The binder, a nanobody, covered a mostly helical surface of a MerR family transcriptional regulator from Paenibacillus albiflavus, where a row of acidic side chains lay beside a hydrophobic patch. All structures and binding outcomes described here were computed, not measured.

Target: MGKEMDQMRIGEFICKAGATKDTIRHYEDLGLIQSKQANGTRRYTDKHLEDYEVIQELKGYGLKLKDIQLIFAMKNNYGCGNSELIKEAHDSLKLQLDVLSKEEEELRNRRIKLEELVRSMHELHN

Starting nanobody: QVQLVESGGGLVQAEGSLRLSCLVSGDFSFVLFMGWYRQAPGKQREFVARISRSGRIKYADSVRGRFTISKDNSKKTLYLQMGSLQPEDTAVYYCRLGLILDYWGQGTQVTVSS

Backbone model:
Amino acid sequence: MGKEMDQMRIGEFICKAGATKDTIRHYEDLGLIQSKQANGTRRYTDKHLEDYEVIQELKGYGLKLKDIQLIFAMKNNYGCGNSELIKEAHDSLKLQLDVLSKEEEELRNRRIKLEELVRSMHELHN
Amino acid sequence: QVQLVESGGGLVQAEGSLRLSCLVSGDFSFVLFMGWYRQAPGKQREFVARISRSGRIKYADSVRGRFTISKDNSKKTLYLQMGSLQPEDTAVYYCRLGLILDYWGQGTQVTVSS
Repeated sequence: MGKEMDQMRIGEFICKAGATKDTIRHYEDLGLIQSKQANGTRRYTDKHLEDYEVIQELKGYGLKLKDIQLIFAMKNNYGCGNSELIKEAHDSLKLQLDVLSKEEEELRNRRIKLEELVRSMHELHN
Repeated sequence: QVQLVESGGGLVQAEGSLRLSCLVSGDFSFVLFMGWYRQAPGKQREFVARISRSGRIKYADSVRGRFTISKDNSKKTLYLQMGSLQPEDTAVYYCRLGLILDYWGQGTQVTVSS
């Protein structure tokens, strides 16, 4: 009998994800990863790896776990026609994009000012 | 609306090479990952390779070292360079984009003869 789906126990899963057990348990508590039960043990699939990678990508953009939970709530309710949830998720992502754009500009400006100061100090010694 | 078109499949001898392409059309500004999956006759669809928006790459163990995933954002194209092909790599290869909603291509056949 062939394998119907690719299943992993927690040890293999955290190894492939590059995660800690505590992190995965935390995400399970938050409903971001919903492992399956098989014979009294938790089982994980490639879909759970994808979800973990999505979580890590969104964290890398500066989203808080609360915002990530909103996005996953929208994803988990796909097919329910909840346009308000989709709009809320889109607005949250757009706000974070605006925040990052402003931070990028501020950082650029700070770098330029420091470069000018460094140049000025160099000229004093020459 | 997003649409995916795979190309580059075909018949190849064992130990040969192929390059698959996946052209993405439509608005995909929020794509979080892109990937390749495959399905051999009578088997479940399985993961092959994935690249995240930030450039993190993952491979299935069965293809690591032989396949290379890459993307060209300016051409809106995902690639899979397949080397050292074996008959076991024979499958329909699917392109997938991971947004909030999942997008799949129609697939391209890769057949590796012994």

Numbering is sequential along each chain, with no antibody scheme. Each candidate was made from the template, the best design so far, and compared with it. Edited residues are always the binder's, and their contact partners the target's.

## Candidate 1: R50Y

Arg50 in CDR2 formed salt bridges with the target's Asp46, Glu50 and Glu53. With tyrosine there, predicted affinity was lower, and no reliable pose emerged. A neutral ring probably could not replace a positive charge among those carboxylates.

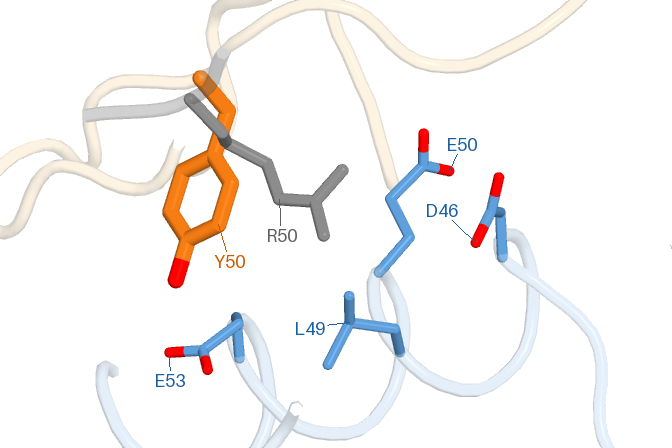
R50Y near Asp46, Glu50 and Glu53, with the old side chain gray, the new one orange and target residues blue. Throughout, dashed lines are the polar contacts of just the one model drawn; some don't hold up in repeat predictions, and the text doesn't count them.

## Candidate 2: L32Y/R50V/I100L/D102S

Besides Arg50, these edits replaced CDR1's Leu32, which lay against the target's Leu58, and CDR3's Ile100 and Asp102, which touched Met74 and grazed Lys47, respectively. The candidate ranked worse and could not be placed with confidence. Losing the arginine was a plausible cause, though not an isolated one.

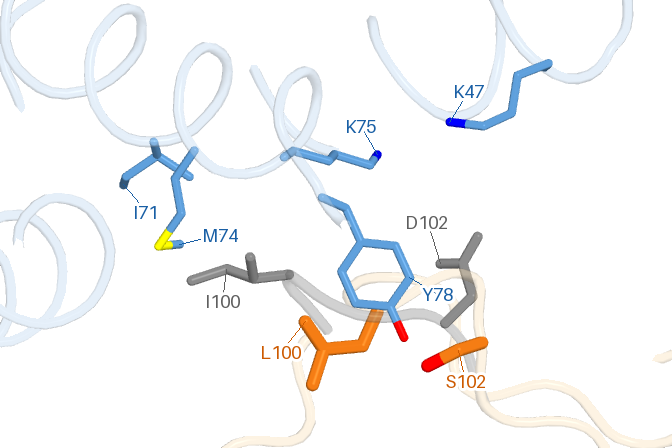
I100L/D102S laid onto the template's pose, near the target's Lys47, Met74 and Lys75.

## Candidate 3: S54Y

Ser54 in CDR2 hydrogen-bonded to the target's Glu57 through both backbone and side chain. Tyrosine was predicted to weaken binding, and the pose became uncertain. Its hydroxyl probably reached too far to substitute for serine's.

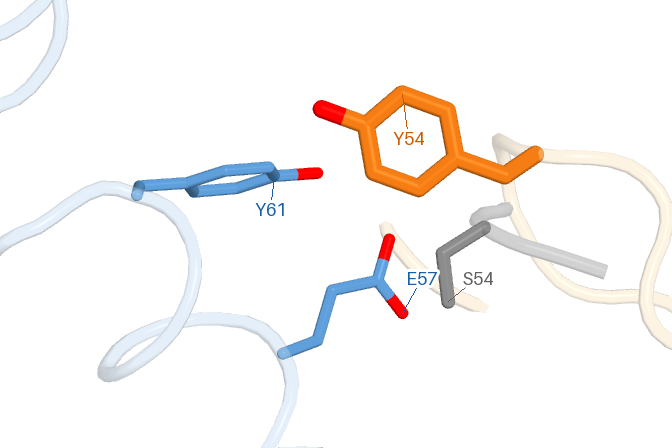
S54Y beside the target's Glu57 and Tyr61.

## Candidate 4: L32S/D102S

Serines replaced Leu32, which rested on the target's Leu58, and Asp102, at the edge of Lys47. This was a poorer predicted binder, with no dependable pose. Lost hydrophobic contact may have contributed, but neither edit was tried alone.

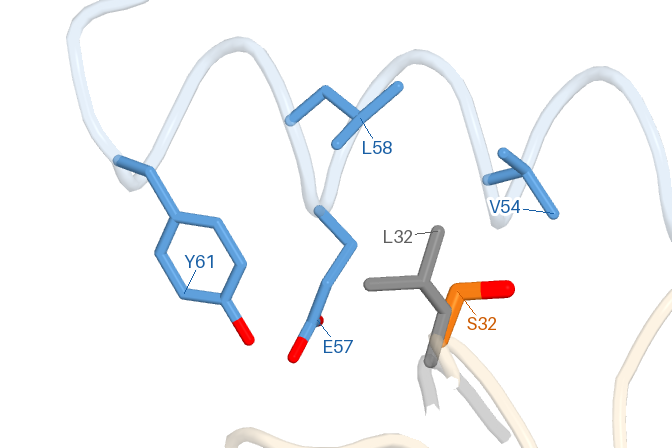
L32S laid onto the template's pose, near the target's Val54 and Leu58.

## Candidate 5: L32F

Leu32, on the target's Leu58, became phenylalanine. Predicted affinity was higher, and this became the template. The ring reached Val54 as well as Leu58, and the wider hydrophobic contact apparently outweighed lost polar links from the binder's Arg53 to Tyr61 and from its Ser54 and Arg56 to Glu57.

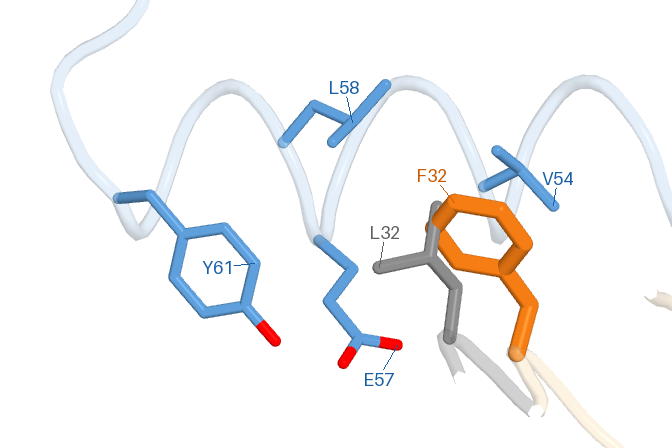
L32F beside the target's Val54 and Leu58.

## Candidate 6: F33L

Next along CDR1, Phe33 leaned on the target's Glu50. Leucine was expected to hurt. It touched Glu50, Glu53 and Val54, and the binder's Phe30 picked up Ile86, Ala89 and His90. However, Arg50 lost its salt bridge to the target's Glu53 and Leu101 left the target's Tyr78, which may have cost more.

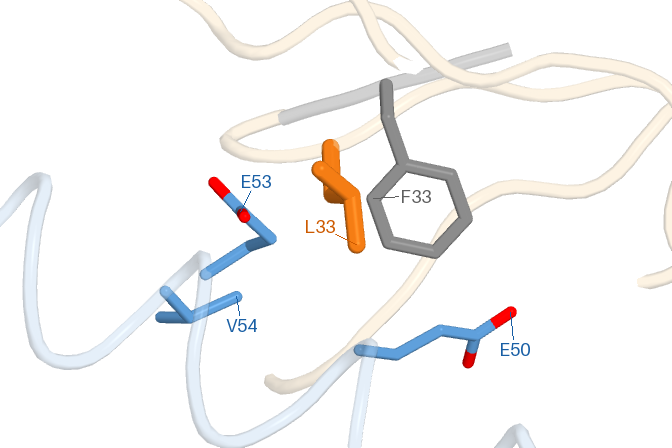
F33L with the target's Glu50, Glu53 and Val54.

## Candidate 7: R50T/R96K/L99A/D102Y

Arg50 paired with the target's Glu53. In CDR3, Arg96 paired with Glu50 and Asp102 with Lys47, while Leu99 brushed Lys75. Replacing all four gave a far poorer predicted binder without a trustworthy pose. Disturbing several salt bridges at once was the likely reason.

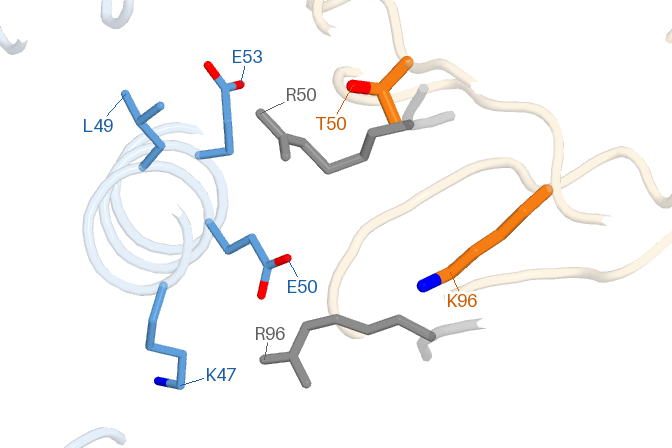
R50T/R96K near the target's Lys47, Glu50 and Glu53.

## Candidate 8: K58T

Lys58 in CDR2 only skimmed the target's Lys16 and Glu53. Threonine ranked worse and left the pose unresolved. Such light contacts explained little, although positive charge near the acidic row may have mattered.

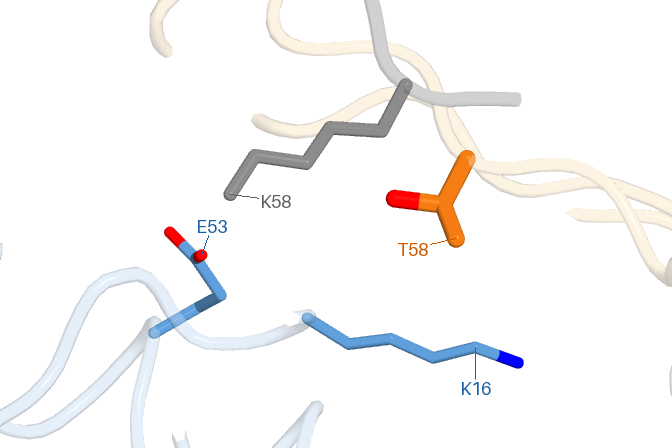
K58T near the target's Lys16 and Glu53.

## Candidate 9: R56N

Arg56 in CDR2 had no persistent partner in this template. Asparagine lowered predicted affinity. It found no partner either, so the contacts did not explain the result.

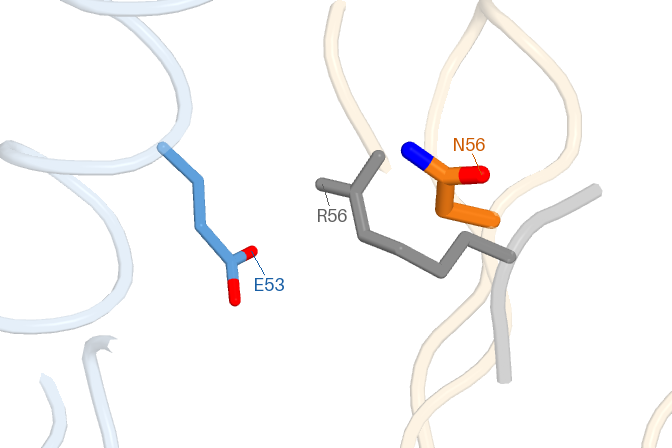
R56N with the target's Glu53.

## Candidate 10: R53D

Arg53 in CDR2 lay against the target's Glu57. Aspartate left predicted affinity about the same, and the template was kept. Asp53 hydrogen-bonded to Tyr61, and the binder's Ser52 and Ser54 gained hydrogen bonds to Glu57. Repulsion between the new carboxylate and Glu57 may have cancelled those gains.

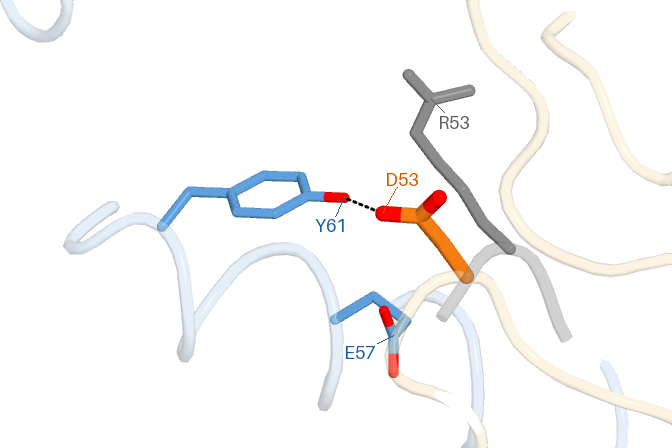
R53D beside the target's Glu57 and Tyr61.

## Candidate 11: R53N/R56N

Asparagines replaced both Arg53, against the target's Glu57, and the unengaged Arg56. The pair was predicted to strengthen binding and was carried forward. Asn53 hydrogen-bonded to Glu57 and Tyr61, while Asn56 remained free. Since R56N alone had ranked worse, the gain probably came from Asn53, whose neutral amide offered hydrogen bonds without aspartate's repulsion.

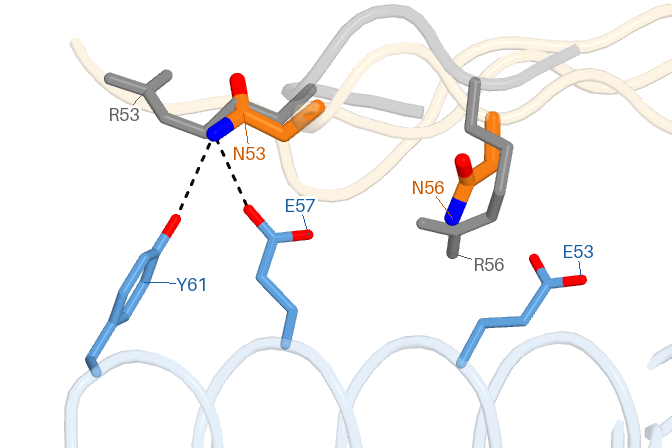
R53N/R56N near the target's Glu53, Glu57 and Tyr61.

## Candidate 12: F30L/I100L

Phe30 in CDR1 rested on the target's Tyr61, and Ile100 on Met74. With leucine at both positions, the design ranked worse. Leu100 kept Met74, but Leu30 made no lasting contact, and the binder's Asn53 lost its hydrogen bond to Glu57. Removing the aromatic contact seemed the likelier cause.

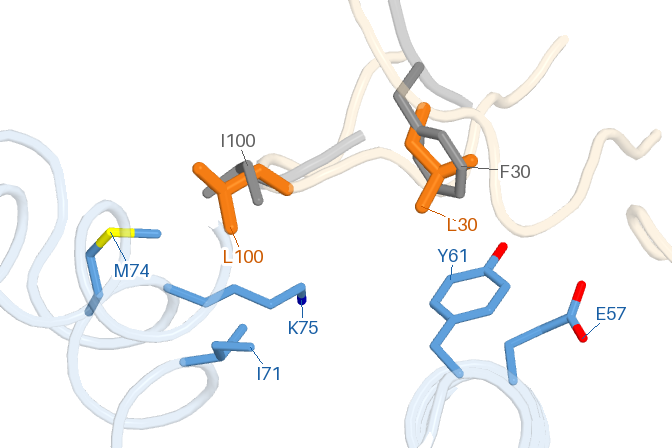
F30L/I100L with the target's Glu57, Tyr61 and Met74.

## Candidate 13: F32L

Phe32 now spanned the target's Val54, Glu57 and Leu58. Restoring leucine was expected to hurt. It reached only Leu58, and although CDR2 gained hydrogen bonds to Glu57, the binder's Lys58 and Asp102 lost salt bridges to Glu53 and Lys75. Again the larger ring appeared to suit this patch.

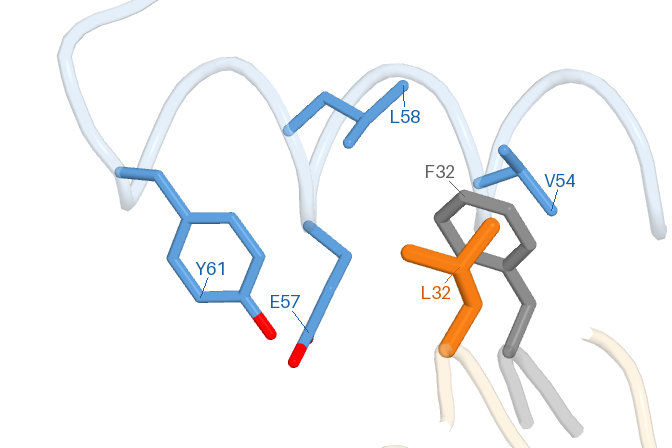
F32L beside the target's Val54, Glu57 and Leu58.

## Candidate 14: R50F

Arg50 lay along the target's Glu50 and paired with Glu53. Phenylalanine made a poorer predicted binder. The ring touched Leu49, Glu50 and Glu53, but the pose shifted, separating the binder's Phe30 from Tyr61 and its Asp102 from Lys75. As with tyrosine, bulk seemed no substitute for charge.

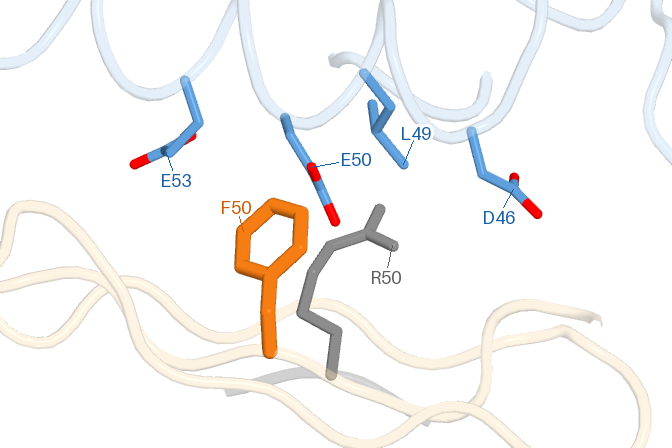
R50F among the target's Asp46, Leu49, Glu50 and Glu53.

## Candidate 15: D102N

Asp102 formed salt bridges with the target's Lys47 and Lys75 but also sat near the like-charged Glu50 and Asp51. Asparagine was predicted to weaken binding. The nanobody moved, bringing Asn102 against the target's Cys80 and taking Phe30 from the target's Tyr61 to His90 and Leu93. Attraction to the lysines had probably helped hold the pose despite the nearby acids.

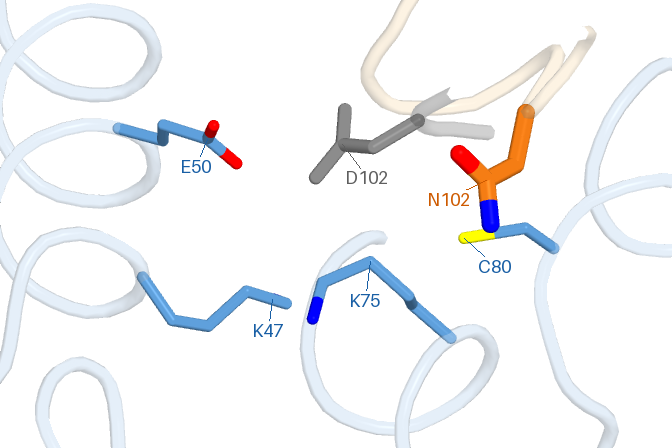
D102N with the target's Lys47, Glu50, Lys75 and Cys80.

## Candidate 16: F33L/G98V/L99T/I100L

Phe33 touched the target's Glu50 and Val54, and Ile100 touched Met74, while CDR3's Gly98 and Leu99 had no regular partners. The combination ranked better and became the template. Leu33 added Glu53, Val98 reached Glu50, Thr99 made a backbone hydrogen bond to Lys75, and Leu100 kept Met74. The target's Glu57 gained hydrogen bonds from Ser52 and Ser54 but lost that from Asn53. F33L had ranked worse on an earlier template, so the new CDR3 contacts may have mattered, but no single edit could be credited.

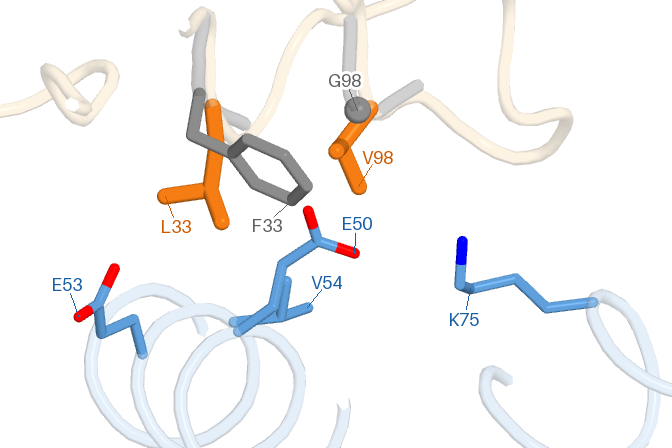
F33L/G98V near the target's Glu50, Glu53, Val54 and Lys75.

## Candidate 17: L101G

Leu101 in CDR3 lay against the target's Tyr78. With glycine, predicted affinity was higher, and the edit was kept. Gly101 hardly reached Tyr78, but the neighbouring Leu100 took over that contact. The binder's framework Tyr37 also settled against Asp46, though its Asn53 lost the hydrogen bond to Tyr61. Glycine perhaps gave the loop room or flexibility to seat Leu100.

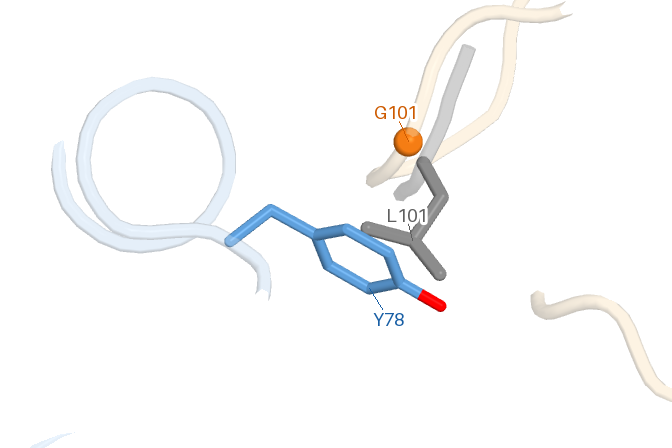
L101G beside the target's Tyr78.

## Candidate 18: F30L/L100R

Phe30 touched the target's Tyr61, and Leu100 nestled among Met74, Lys75 and Tyr78. Predicted affinity was far lower after these edits. Leu30 merely grazed Met74, while Arg100 reached Ile86 and the backbone of Asn77. The binder's Tyr37 and Arg50 lost their polar links to Asp46. A charge probably suited the largely hydrophobic site poorly, though the missing Phe30 ring may have contributed.

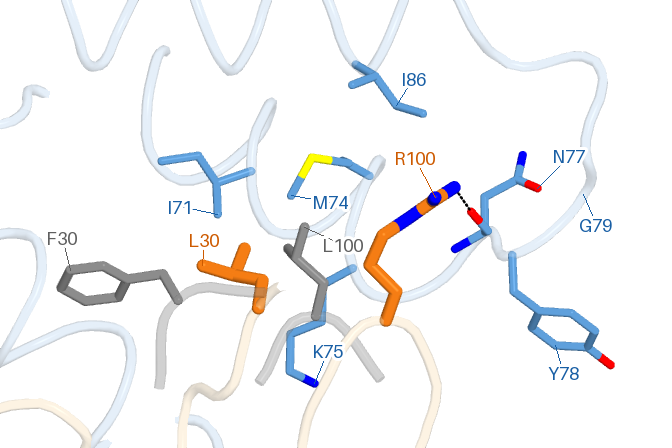
F30L/L100R near the target's Met74, Asn77, Tyr78 and Ile86.

## What the target wants from a binder

The best design was candidate 17, a far better predicted binder than the start, with a confidently modelled interface. It carried L32F/F33L/R53N/R56N/G98V/L99T/I100L/L101G.

Final nanobody: QVQLVESGGGLVQAEGSLRLSCLVSGDFSFVFLMGWYRQAPGKQREFVARISNSGNIKYADSVRGRFTISKDNSKKTLYLQMGSLQPEDTAVYYCRLVTLGDYWGQGTQVTVSS

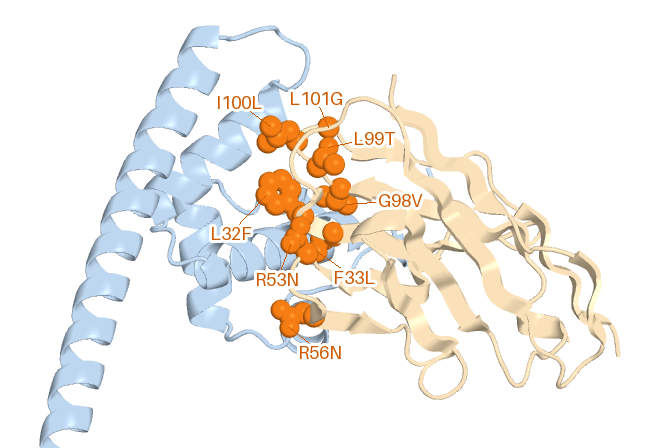
The final complex, with the target pale blue, the binder pale orange and side chains that differ from the start as orange spheres.

The predictions favored complementary charges: the binder's Arg50 against Asp46 and Glu53, its Arg96 against Glu50, and its Asp102 between Lys47 and Lys75. Around the target's Glu57, they favored small, neutral hydrogen-bonding residues at binder positions 52 to 54.

On the hydrophobic surface, they favored phenylalanine at binder position 32 over Val54 and Leu58, and probably at 30 against Tyr61. An aliphatic side chain at 100 suited the target's Met74 and Tyr78, with glycine beside it at 101.

The changes to avoid, by these predictions, were neutralizing binder positions 50 or 102, shrinking 32, putting a bulky ring at 54, replacing Lys58 with threonine and, less certainly, placing a charge at 100. Context also mattered, since F33L and R56N each ranked worse alone yet entered the best design alongside other edits.